Target, a phage tail assembly protein from Pseudomonadaceae (possibly one domain of it): MAEPLSFTLKFPFKNAAGDTISKLPIKRLKRKDISAAQTHTKDEAAMEDILVAKLLGITIEDLVEFDIADSKLATEVLREMANGGDLAAVLGRGAVAGAEAAAV

Starting nanobody: DVQLQESGGGSVQAGGSLTLSCTASGLTKNIVLMGWYRQAPGKERELIATIFITGKTDYKDSVQGRFIITRDNTGDNTKSTVTLQMNRLKPEDTAVYYCNTFDLRDMKDTWGQGTRVTVSS

Residues are numbered sequentially along each chain, with no antibody scheme. The site comprised the target's helical residues D33 to H40 and A46 to K54, the T41 to D43 loop between them, and a stretch from G57 to V64. All structures and outcomes here come from computation, and real binding may differ. Each step was compared with the baseline, the best design up to that point.

## Step 1

The first variant was D58G+D106R+D109N. In the nanobody's CDR2, D58 hydrogen-bonded to target T41 and the K42 backbone. In CDR3, D106 grazed target K54 and D109 hydrogen-bonded to H40.

The variant was a poorer predicted binder and was dropped. It had no reliable pose, perhaps because two hydrogen-bonding carboxylates were removed at once.

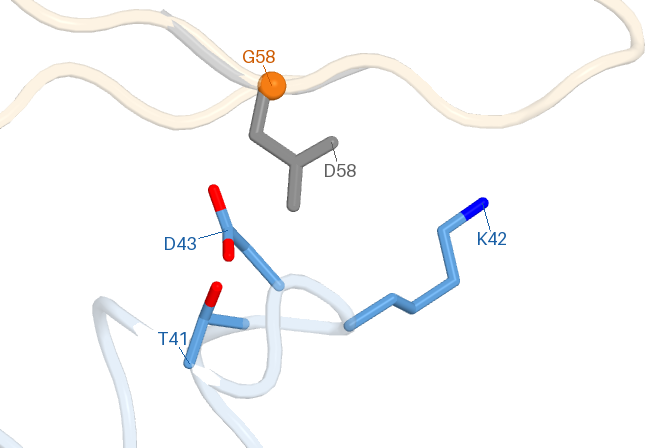
D58G near target T41, K42 and D43, overlaid on the baseline pose, with the old side chain gray, the new orange and target residues blue. Each close-up shows one of several predicted models, with close polar atoms joined by dashes; the text counts only contacts that most of the models share.

## Step 2

Next came T28I+K56H+D58E. T28 in CDR1 had no steady contact, K56 in CDR2 formed a salt bridge with target D43, and D58 held the T41 loop.

The modelled interaction got stronger, making this the baseline. E58 kept the hydrogen bonds and added packing on T41, plausibly through its extra methylene. H56 only brushed D43 and A46, I28 made no steady contact, and nanobody T50 lost its bond to the H40 backbone. The salt bridge appeared dispensable.

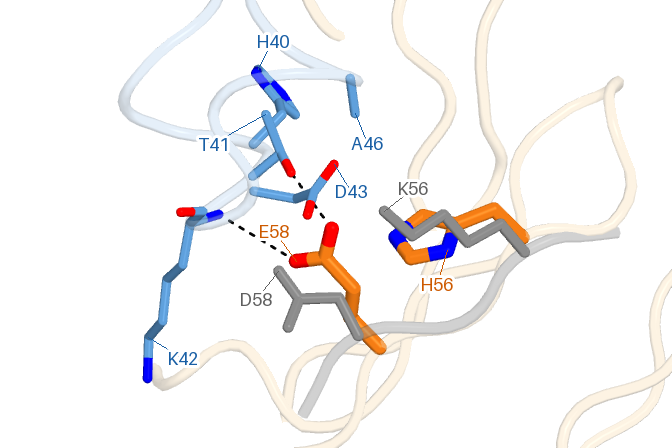
D58E and K56H with target H40, T41, K42, D43 and A46.

## Step 3

V32A+T57I altered a CDR1 valine that packed on target I50 and I60, and a CDR2 threonine with no steady contact.

The calculation favored the pair, and both were kept. A32 touched the two isoleucines only lightly, I57 had no steady partner, and nanobody L104 stopped packing on K54. These contacts did not explain the gain.

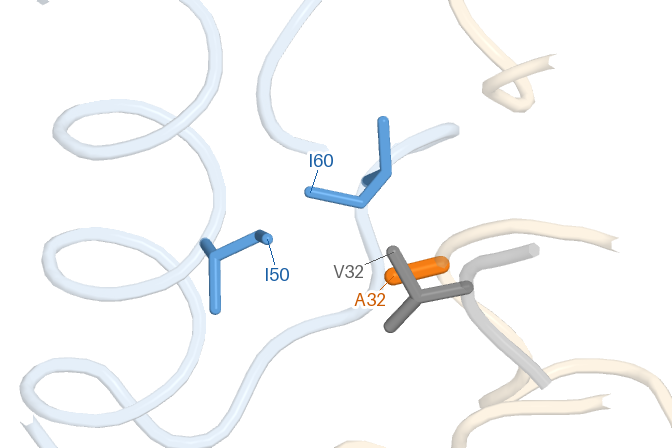
V32A beside target I50 and I60.

## Step 4

In T50L+F102M, the CDR2 threonine had been grazing target H40, while the CDR3 phenylalanine packed on A36 and H40.

The result was far inferior by the score, and no dependable pose emerged. Flexible methionine may have replaced the flat ring poorly, or leucine may have crowded H40.

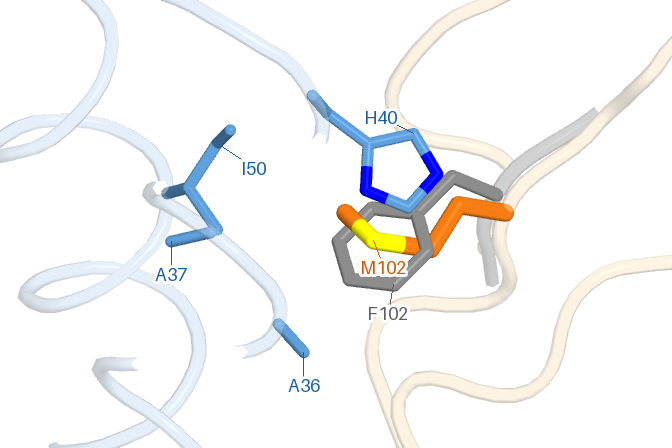
F102M among target A36, A37, H40 and I50.

## Step 5

F102Y+R105K made two conservative CDR3 substitutions. F102 lay against target A36 and H40, and R105 hydrogen-bonded through its backbone to K54.

The pair was expected to reduce affinity sharply, and the model could not place the nanobody confidently. Lysine retains the backbone and charge of arginine, so the likelier problem was tyrosine's hydroxyl in a snug, largely nonpolar spot.

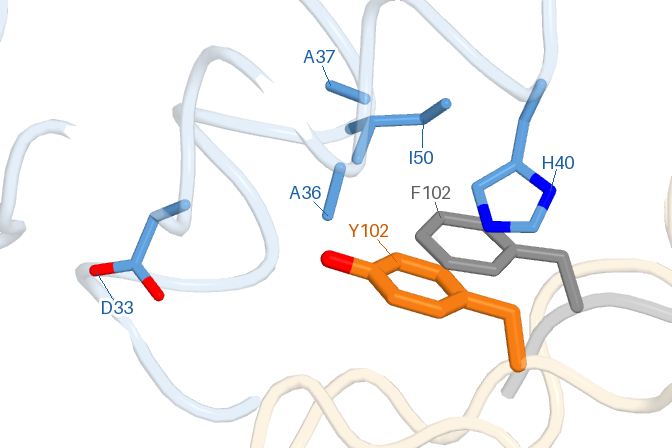
F102Y among target D33, A36, A37, H40 and I50.

## Step 6

This step tested F52L+E58R+D109G. F52 in CDR2 packed on target T41 and A46, E58 bonded to T41, and D109 bonded to H40.

The modelled interaction got weaker, so the baseline stood. L52 packed on I60 instead, R58 lay against D43, and G109 scarcely reached H40. Elsewhere, nanobody L33, Y37 and T54 gained contacts with target T41, T39 and V64, respectively, while M107 left A36. The interface seemed to have shifted without making up for its lost anchors.

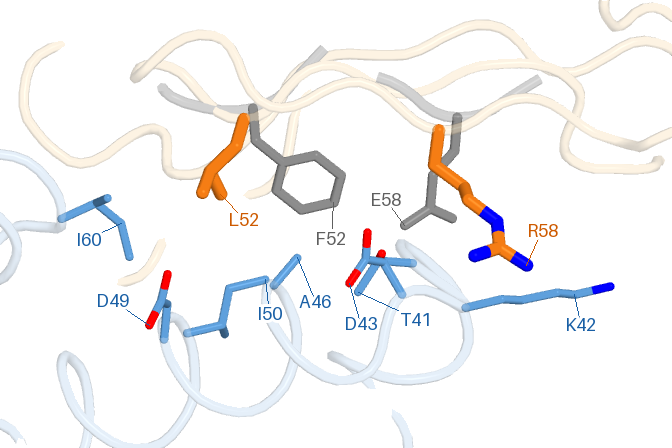
E58R and F52L with target T41, D43, A46, I50 and I60.

## Step 7

K29P+R105S+D106G involved CDR1 and CDR3. K29 and D106 lightly touched target T59 and K54, respectively, and the R105 backbone bonded to K54.

The calculation strongly disfavored this variant and found no trustworthy pose. Proline restricts a backbone and glycine loosens it, so altered loop shapes were a possible cause.

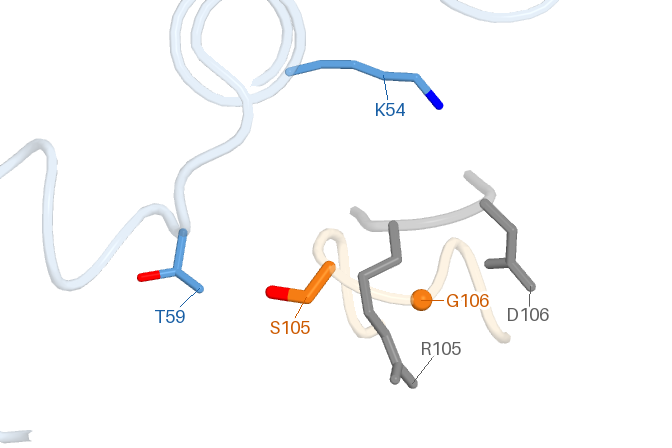
R105S and D106G near target K54 and T59.

## Step 8

L104T+D109L changed the CDR3 leucine that packed on target I50 and I60, along with the aspartate bonded to H40.

Predicted binding became much poorer, with no settled pose. Both substitutions plausibly mismatched their surroundings: threonine brought a hydroxyl to a hydrophobic patch, and the leucine side chain could not hydrogen-bond to histidine.

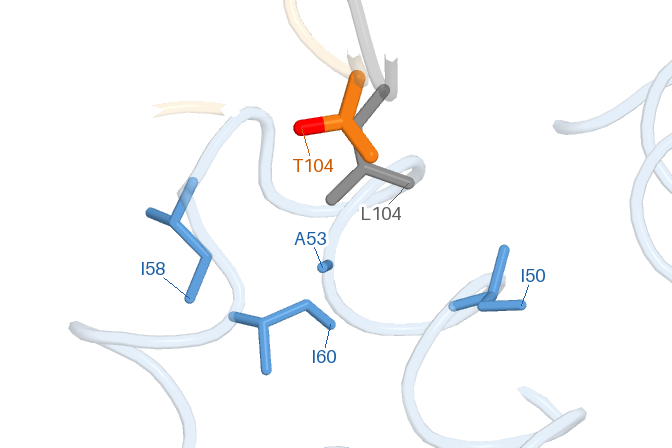
L104T overlaid on the baseline pose, with target I50, A53, I58 and I60.

## Step 9

In A32M+N100L+F102I, A32 had been skimming target I50 and I60, N100 in CDR3 grazed H40, and F102 packed on A36 and H40.

This design was greatly inferior by the score, and its placement was uncertain. Loss of the aromatic ring was again a suspect, although added bulk at 32 or 100 could also have interfered.

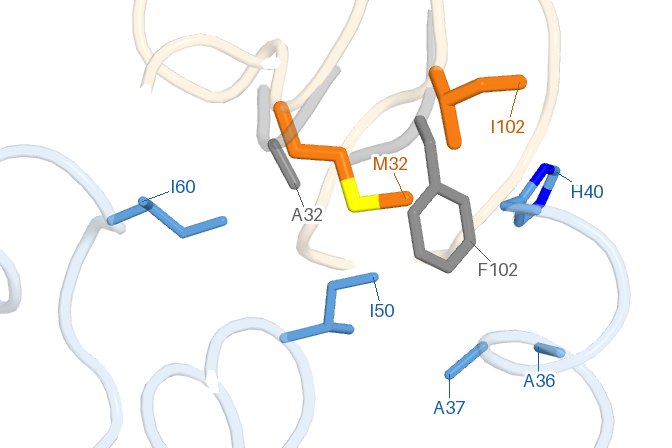
F102I and A32M with target A36, H40, I50 and I60.

## Step 10

D106S+D109E replaced two CDR3 aspartates, the first barely reaching target K54 and the second bonded to H40.

The modelled interaction got much weaker, leaving no credible pose. Glutamate preserves charge but reaches farther, which suggested that the H40 bond depended on side-chain length. An effect of D106S could not be excluded.

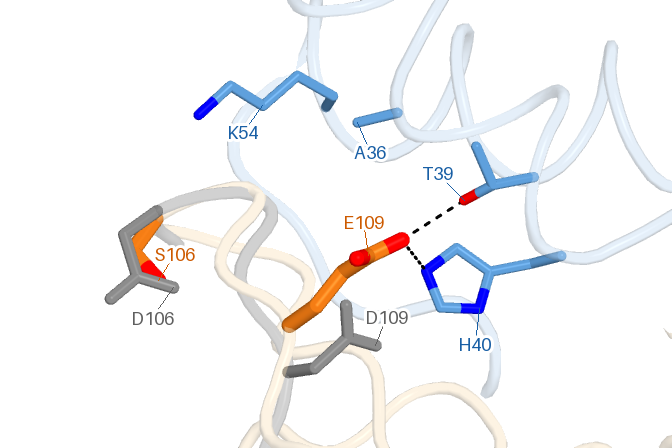
D109E and D106S near target A36, T39, H40 and K54.

## Step 11

Next was E58K+N100S+L104N. E58 bonded to target T41, N100 brushed H40, and L104 covered I50 and I60.

A large reduction in affinity was predicted. K58 merely grazed D43, S100 had no steady contact, and N104 traded hydrophobic packing for a hydrogen bond to the I58 backbone. Nanobody Y37 gained a bond to H40 and M107 reached I50, while H56 left D43. The new contacts apparently could not replace the grip on T41 and the isoleucines.

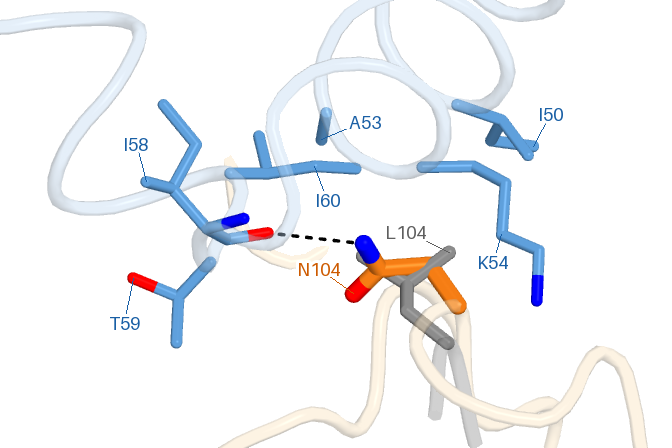
L104N with target I50, A53, I58 and I60.

## Step 12

K29R+M107V+D109E altered K29, at the edge of target T59, and two CDR3 residues: M107, which packed on D33, A36 and K54, and D109, the partner of H40.

The variant was heavily disfavored by the calculation and lacked a reliable pose. Valine probably could not span methionine's contacts, and glutamate at 109 may again have fitted badly.

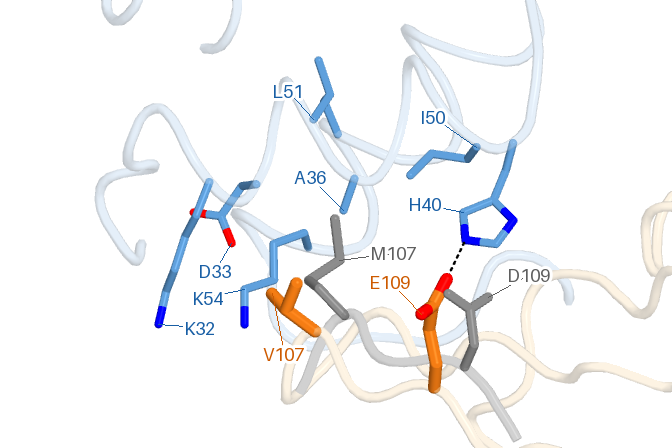
M107V and D109E with target D33, A36, H40 and K54.

## Step 13

F52Y+F102Y added a hydroxyl to each of two rings. F52 rested on target T41 and A46, and F102 on A36 and H40.

This was a far poorer predicted binder, with no convincing pose. F102Y was shared with step 5, strengthening the suspicion against it and leaving the effect of F52Y unresolved.

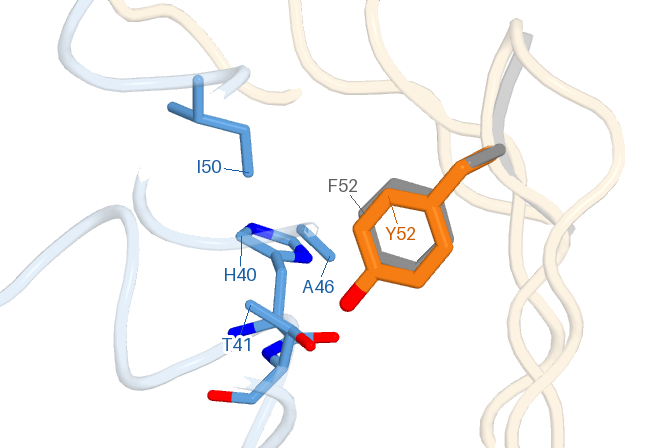
F52Y overlaid on the baseline pose, with target H40, T41, A46 and I50.

## Step 14

In N30D+N100S+F102I, N30 of CDR1 and N100 had only marginal contacts, with target T59 and H40 respectively, while F102 packed on A36 and H40.

The modelled interaction weakened greatly, and no pose was dependable. Every variant lacking F102 had now fared this way, implicating the ring, though it was never changed alone.

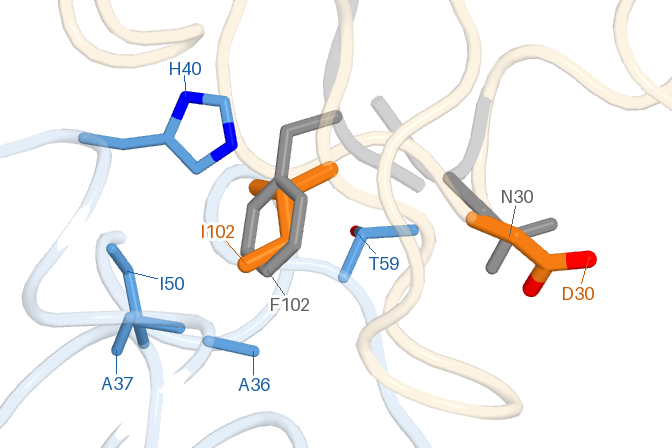
F102I and N30D with target A36, H40, I50 and T59.

## Step 15

L104V+R105I changed neighbors in CDR3. L104 packed on target I50 and I60, and R105 made its backbone bond to K54.

The pair was expected to enhance affinity and became the baseline. V104 contacted A53 as well as both isoleucines, and I105 kept the backbone bond while packing on G57 and I58. Nanobody F102 and M107 both reached I50, although M107 left A36. Compact, branched side chains may have let the loop settle closer to this hydrophobic surface.

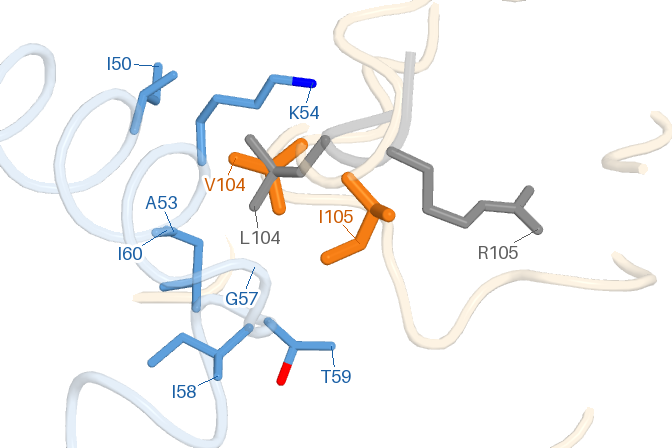
L104V and R105I with target I50, A53, K54, G57, I58 and I60.

## Step 16

K29R+I105R lengthened the residue grazing target T59 and restored arginine where isoleucine packed on G57 and I58.

The score was essentially unchanged, and the baseline stayed. R29 formed a salt bridge with target D62, R105 kept only the backbone bond, and M107 regained A36. Either gains offset the lost packing, or that packing mattered little.

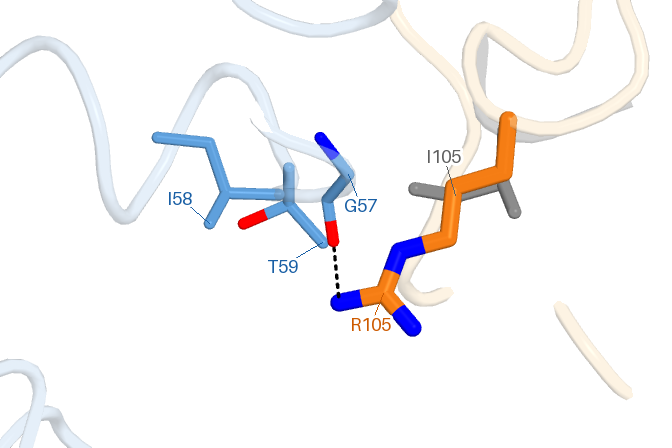
I105R near target G57, I58 and T59.

## Step 17

I53V+D106T shortened a CDR2 residue that packed on target I60 and replaced an aspartate now without steady contact.

The calculation showed no clear preference, so neither was adopted. V53 packed on I60 and E61, and T106 had no steady partner. Valine seemed sufficient to cover I60.

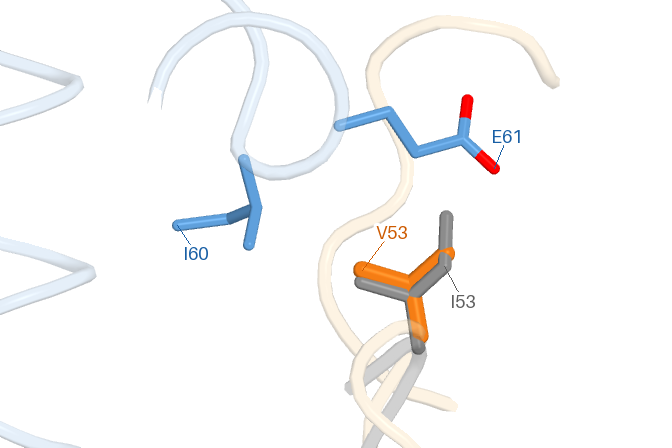
I53V beside target I60 and E61.

## Step 18

D106T+K108T removed opposite charges from two CDR3 positions, neither in steady contact with the target.

Predicted affinity stayed about level, and the baseline was retained. Neither threonine engaged the target, consistent with tolerant positions. In hindsight, this made D109E the likelier cause in step 10.

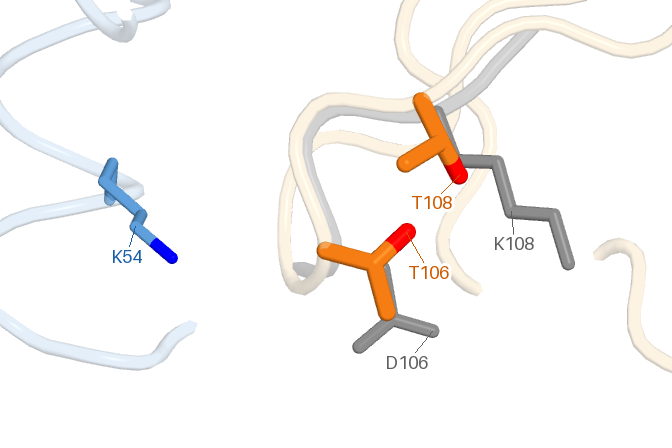
D106T and K108T near target K54.

## Step 19

In N30R+I53V+K108T, N30 had been brushing target T59, I53 packed on I60, and K108 had no steady partner.

The variant was superior by the score and was kept. R30, V53 and T108 repeated their predecessors' contact pattern, leaving the gain unexplained. N30R was the only untried substitution, but it was not isolated.

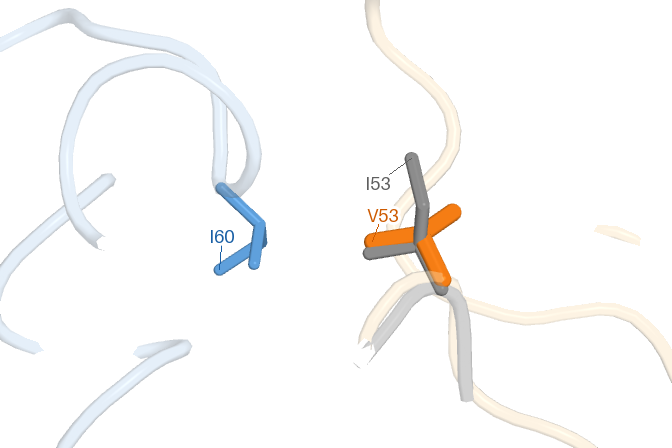
I53V against target I60.

## The final design

Step 19 gave the best design overall, a far better predicted binder than the start, with a confidently modelled interface. It carried T28I+N30R+V32A+I53V+K56H+T57I+D58E+L104V+R105I+K108T.

Final nanobody: DVQLQESGGGSVQAGGSLTLSCTASGLIKRIALMGWYRQAPGKERELIATIFVTGHIEYKDSVQGRFIITRDNTGDNTKSTVTLQMNRLKPEDTAVYYCNTFDVIDMTDTWGQGTRVTVSS

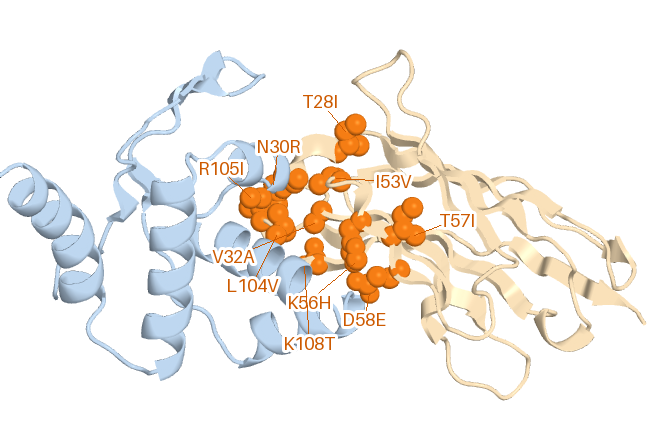
The final complex, with the target pale blue, the nanobody pale orange and side chains differing from the start as orange spheres.

The predictions favored a compact hydrophobic surface against target I50, A53 and I60, supplied by nanobody A32, V53 and V104. Alongside it, M107 spanned D33, I50 and K54, and residue 105 bonded to K54 through its backbone, with isoleucine or arginine both accommodated. Around target H40, they favored L33, the F102 ring and the short carboxylate of D109. At the T41 loop, they favored F52 and a hydrogen-bonding acid at 58, glutamate in the best design.

Disfavored variants replaced F102 or D109, put polar residues at 104, shortened M107, or put glycine or a positive charge at 58. Because substitutions always came in groups, these are patterns to avoid rather than proven individual effects.